# A helical minibinder against Thermotoga TsaE

The starting design was a 63-residue minibinder with two helices lying against Thermotoga TsaE, a tRNA threonylcarbamoyladenosine biosynthesis protein.

Target sequence: MTVAKFRGLDETNLKELGKTLVKYLRGRETLVLVGELGSGKTTFVKGMVGGMGLNEDVVRSPTFTLMNVYVGRITIYHLDLYRLEKPDFLLFDVESLIEEDEGVIVVEWGDLYENFWPESSIRVKIEIESENERTVTLEIPEEVNYLVEAVREFEEKVQGS

Starting design: MSGGMSYEEARRRALEARAPFQEAQERFVRRRERGEATDEDYQEFASRFRIFIRYLREYKRAR

A model of the two together, with the target as the first chain:
Amino acid sequence: MTVAKFRGLDETNLKELGKTLVKYLRGRETLVLVGELGSGKTTFVKGMVGGMGLNEDVVRSPTFTLMNVYVGRITIYHLDLYRLEKPDFLLFDVESLIEEDEGVIVVEWGDLYENFWPESSIRVKIEIESENERTVTLEIPEEVNYLVEAVREFEEKVQGS
Amino acid sequence: MSGGMSYEEARRRALEARAPFQEAQERFVRRRERGEATDEDYQEFASRFRIFIRYLREYKRAR
């Protein structure tokens, strides 16, 4: 397990982190986005989608959406489980639909179902420090340690020196 | 006389399938929250998802 922590991130930095990370995804990863409402989970996904050369504006947090699909170099299944009950068997049905095709699962509020996700899942924890400041913690399992290169690249970008 | 789908046709079909999928999903989720969703509501959502994913896969292959 590699743990990387980035303090003092604004909205632009948060998008840049998503943009950098998506470059290193191989197309079968699971990312569990952890954070309170308004922490920046959707902003991070906008960065990922933009990093594939797609229009970020397609990334929405609409009232009645469970799943969005973005297709670039890889396929991203963007799940938002905020509206699901705990437990909610709909999650199993949706997961079964996704398994019919390969892709990266990016799930908001997936920590409500901790044991559902594979042990190889990357956790992206976004904490609100102030109105314009976030702390992001990446937990990268050994199974996907090739993603540590994304951490190194992003460190170089945010140091700016 | 190639039988393959062109990039532009694959893209168009994927874009056309997106809205029906989104609408079926929104209907299903909304009705579920009100305790009104049926197996048929779920099956419409699932069917539209499979159609959308099929055309997205063809679009990805044509690129």

Helix 1 ran along the target's F64 loop and the strand carrying M67 and V69, and also reached L90. Helix 2 covered the target helix bearing L90, L97 and E100, and extended to D101 and V71.

All structures and outcomes here came from computation, with no affinity ever measured. Each mutant was made from the running best and compared with it, beginning with the starting design.

Mutant 1. F52W enlarged a helix 2 ring that rested on the target's V69. The swap was predicted to destabilize the complex severely. No reliable binding pose emerged, perhaps because the indole needed more room than this site offered.

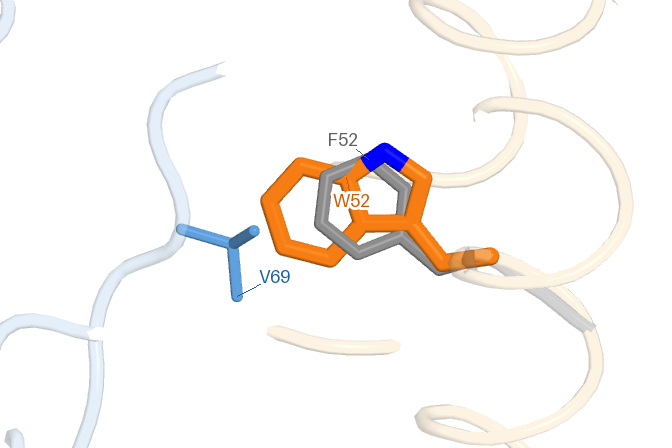
F52W laid onto the earlier design's pose near V69, with the old side chain gray, the new one orange and target residues blue. In every panel, a dashed line is a polar contact in that particular model; a bond that most other predictions lack is treated as absent in the text.

Mutant 2. I53L rearranged a helix 2 side chain that lay against the target's D101. This was predicted to destabilize the complex, and the pose became uncertain. The two residues are equal in size, so the position of the branch may have mattered.

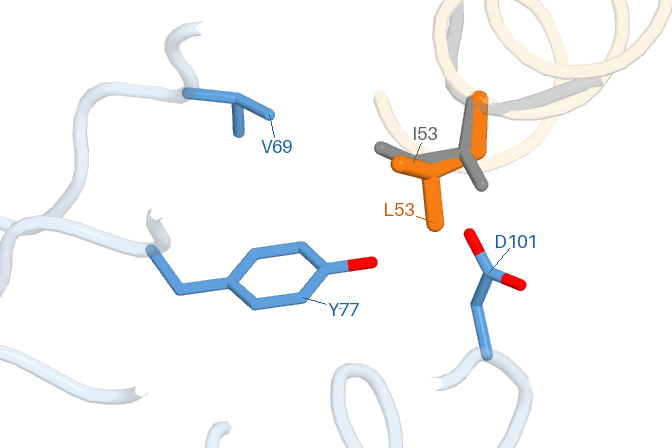
I53L laid onto the earlier design's pose, with target residues V69, Y77 and D101.

Mutant 3. R50Q replaced a helix 2 arginine that leaned on the target's L97 and formed a salt bridge with E100. The prediction was a less stable complex. The binder had no dependable placement, plausibly because the shorter, neutral glutamine could not form that bridge.

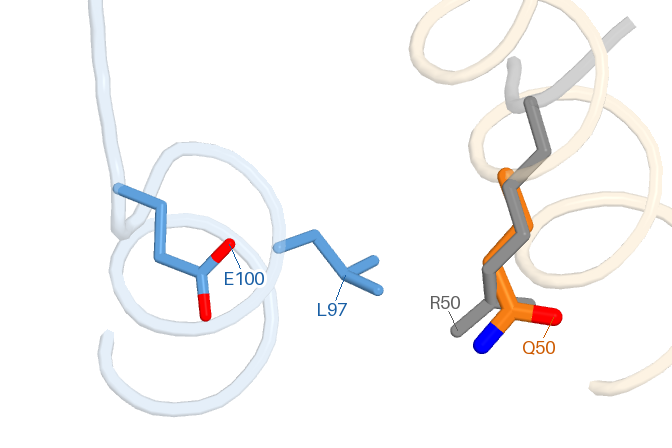
R50Q beside the target's L97 and E100.

Mutant 4. F28Y added a hydroxyl to a helix 1 ring touching the target's L90. Predicted stability stayed about level, and the swap was not kept. The pose shifted, bringing Y28 against the target's L66 and the binder's Y42 against F89, while the salt bridges to the target's D88 and E100 disappeared. Gains and losses may have cancelled.

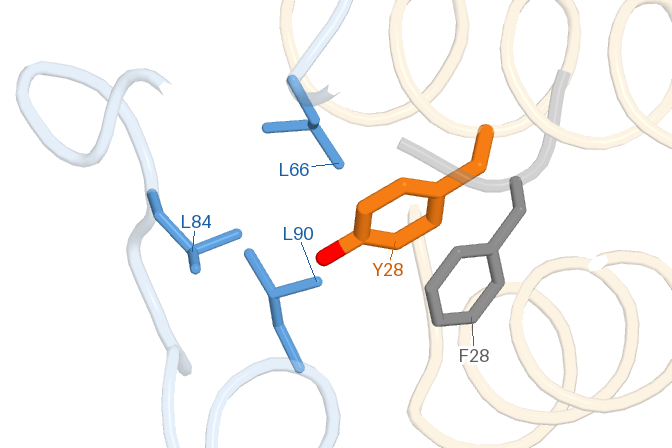
F28Y with the target's L66, L84 and L90.

Mutant 5. V29Y put a large ring where a helix 1 valine met the target's F64. It was predicted to destabilize the complex. With no trustworthy pose to inspect, crowding against the target loop was only a possible explanation.

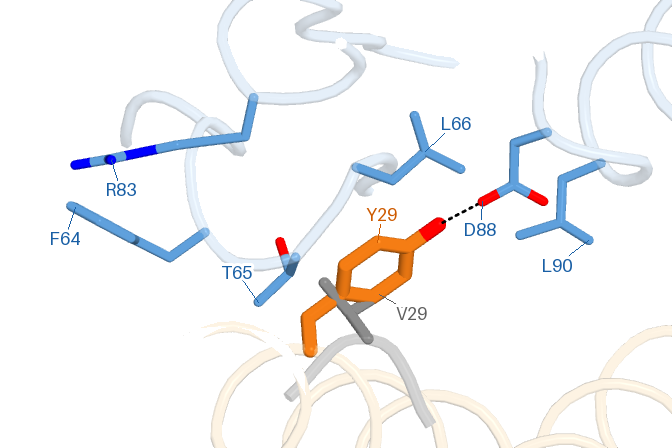
V29Y among the target's F64, T65, L66, R83, D88 and L90.

Mutant 6. R50L returned to the arginine contacting the target's L97 and E100, this time with a hydrophobic replacement. A large destabilization was predicted, and the pose was unresolved. Both replacements removed length and charge. Leucine also could not hydrogen-bond to E100, which may explain why it fared worse than glutamine.

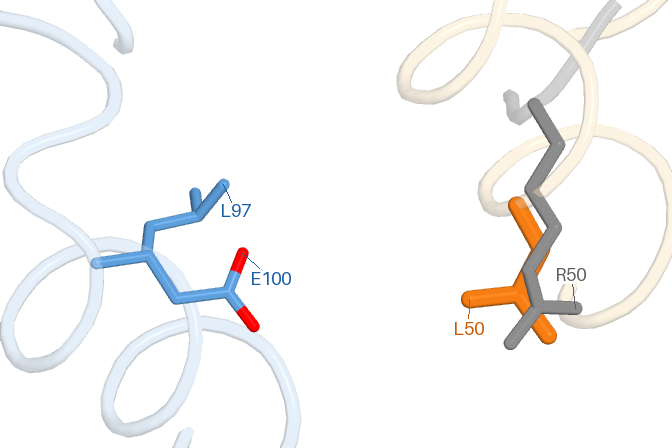
R50L beside the target's L97 and E100.

Mutant 7. F21V shrank a helix 1 residue that sat on the target's M67. The swap was predicted to destabilize the complex sharply, leaving no credible pose. Aromatic rings pair well with methionine, and valine was probably too short to cover it.

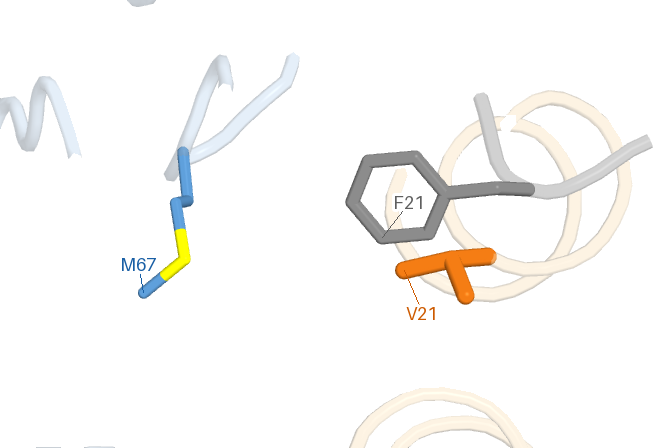
F21V next to the target's M67.

Mutant 8. L56I altered the helix 2 leucine touching the target's V71. The complex was predicted to lose stability, and its arrangement was in doubt. Isoleucine branches nearer the backbone, so it may have reached V71 less well or suited the helix less.

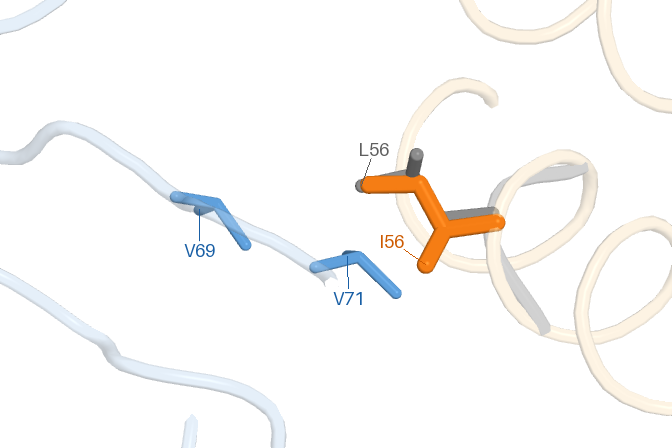
L56I laid onto the earlier design's pose, with target residues V69 and V71.

Mutant 9. A46N introduced an amide where a helix 2 alanine sat against the target's L97. This was predicted to destabilize the complex. No firm pose was found, but the spot may have been too tight for a larger side chain, particularly a polar one facing leucine.

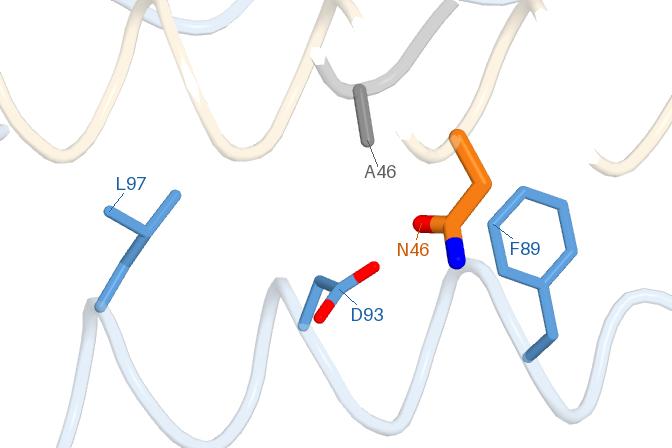
A46N with the target's F89, D93 and L97.

Mutant 10. Q25E changed a helix 1 glutamine that lay along the target's T65, L66 and M67 and hydrogen-bonded to the backbone of L66 and M67. Predicted stability fell steeply, and the binder could not be placed reliably. Glutamine both donates and accepts hydrogen bonds. Glutamate only accepts them, and it probably brought an unpaired charge against the target's backbone.

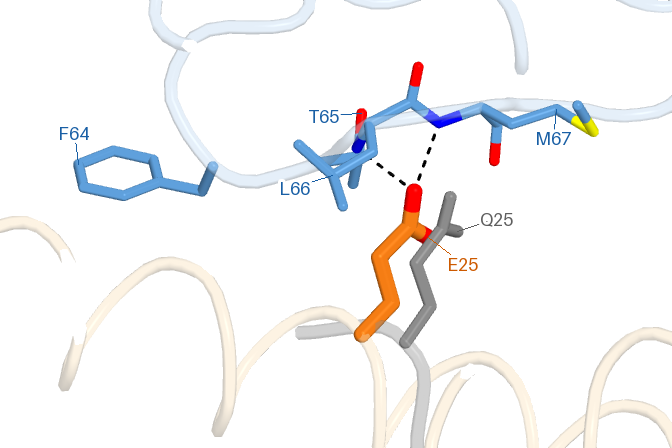
Q25E alongside the target's F64, T65, L66 and M67.

Mutant 11. R30H exchanged a helix 1 arginine that touched the target's F64. The complex was predicted to be about as stable as before, so arginine stayed. H30 made no lasting contact with the target, suggesting that the original contact contributed little.

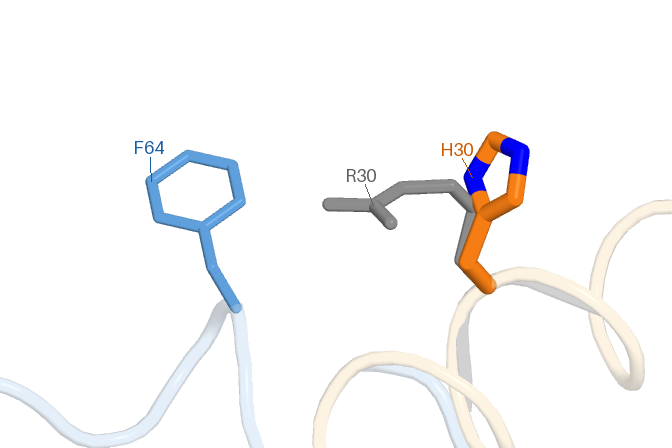
R30H near the target's F64.

Mutant 12. R57E reversed the charge of a helix 2 arginine that formed a salt bridge with the target's D101 and a hydrogen bond to the E100 backbone. The swap was predicted to destabilize the complex greatly. No convincing pose remained, likely because glutamate could not donate that hydrogen bond and was repelled by the acidic patch.

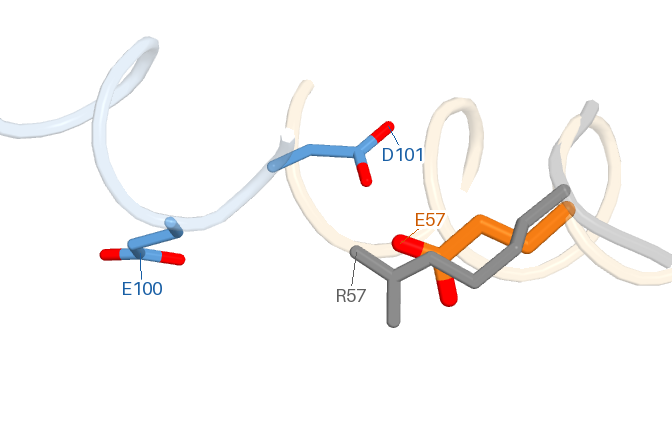
R57E laid onto the earlier design's pose, with target residues E100 and D101.

Mutant 13. R18Q replaced a helix 1 arginine hydrogen-bonded to the backbone of the target's V69. Predicted stability hardly moved, and the running best stood. Q18 kept the bond, so the charge seemed dispensable. Elsewhere, the binder's E26, V29 and R30 left the target's F64, and E26 met T65 instead.

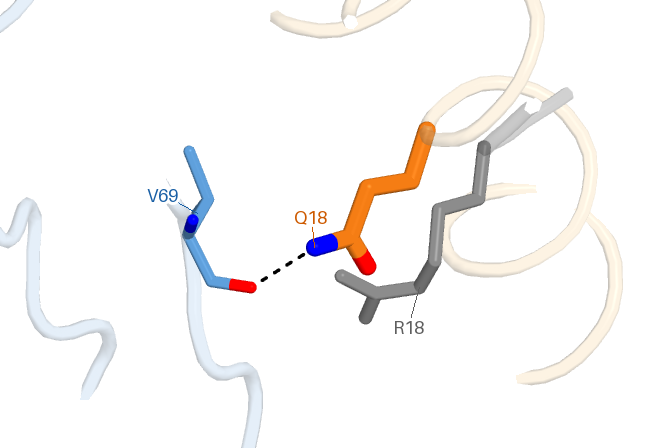
R18Q beside the target's V69.

Mutant 14. F21W enlarged the helix 1 ring sitting on the target's M67. It was predicted to stabilize the complex and became the running best. W21 touched both M67 and V69, although the binder's R57 lost its salt bridge to D101 and K60 lost contact with V71. Taken with the valine result, this suggested that broader coverage of the hydrophobic strand helped.

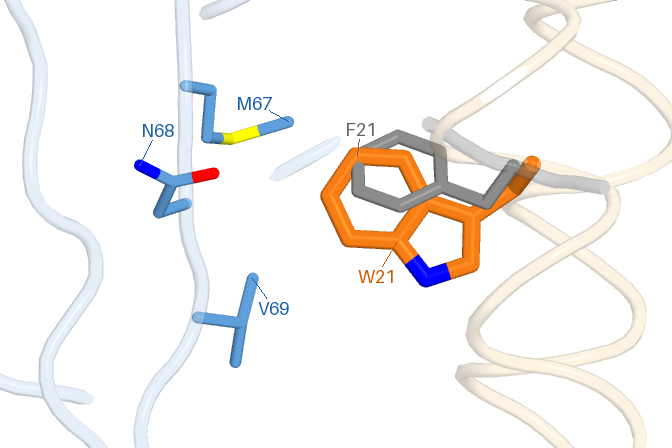
F21W with the target's M67, N68 and V69.

Mutant 15. Y7A, made on the F21W design, removed a helix 1 ring that had no persistent target contact. The prediction was a more stable complex, and the swap was carried forward. A7 also stayed clear of the target, so contacts did not explain the gain. Alanine's preference for helices may have contributed.

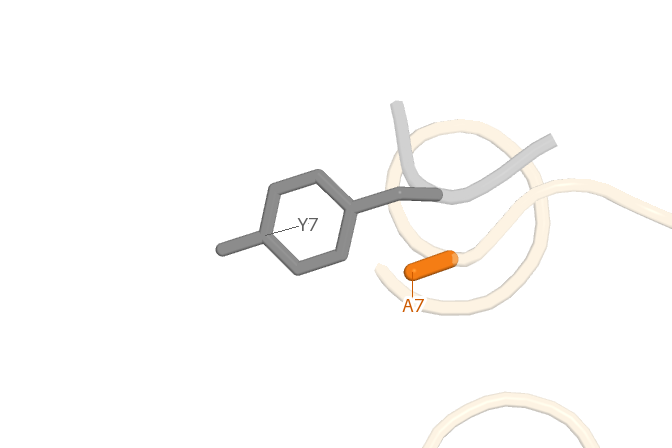
Y7A, with no target residue close enough to be drawn.

Mutant 16. L15A, made on F21W+Y7A, trimmed another helix 1 residue without a regular target partner. This was predicted to stabilize the complex and joined the running best. A15 did not engage the target, but the binder's E33 gained contact with F64, and F49 with V69. The effect was presumably indirect, perhaps a small adjustment in how the helices sat.

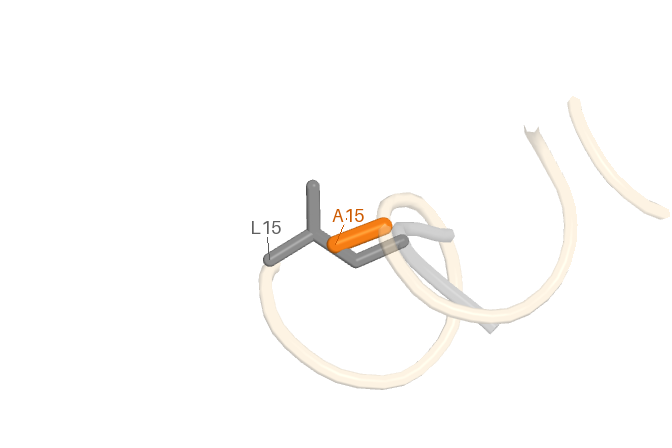
L15A, with no target residue near enough to be shown.

Mutant 17. A46M, made on F21W+Y7A+L15A, lengthened the helix 2 alanine facing the target's L97. The swap was predicted to destabilize the complex and was dropped. M46 reached both D93 and L97, and neighboring contacts rearranged. The binder's Y42 now hydrogen-bonded to D93, while F45 moved from L97 to L90 and R32 lost L90. As with asparagine, extra bulk seemed to disturb a close fit.

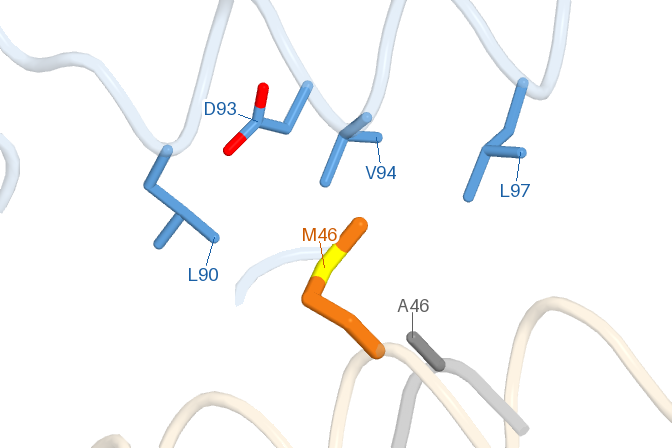
A46M with the target's L90, D93, V94 and L97.

The best design overall was F21W+Y7A+L15A. It was predicted to form a far more stable complex than the starting design, and its interface was modelled with confidence.

Final design: MSGGMSAEEARRRAAEARAPWQEAQERFVRRRERGEATDEDYQEFASRFRIFIRYLREYKRAR

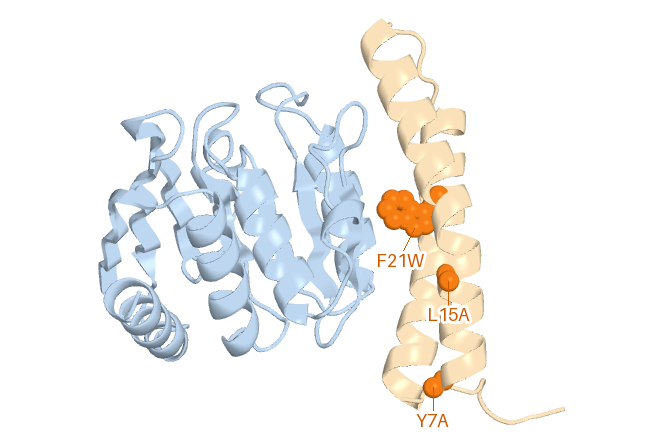
The whole final complex, with the target pale blue, the binder pale orange and side chains that differ from the start as orange spheres.

For this target, the predictions favored a large aromatic at binder position 21, ideally tryptophan spanning the target's M67 and V69, and glutamine at 25 to pair with the L66 and M67 backbone. Arginines at 50 and 57 suited the acidic patch at the target's E100 and D101. The binder's F45 and F49 covered M67 and L97, although neither was varied.

Shape appeared to matter at the other nonpolar contacts, where the binder's V29, A46, F52, I53 and L56 each outperformed the replacements tried. Positions 18, 28 and 30 tolerated a swap, and alanine was favored away from the interface at 7 and 15. The predictions argued against shrinking position 21, adding bulk at 29, 46 or 52, removing the arginine at 50, and placing negative charge at 25 or 57.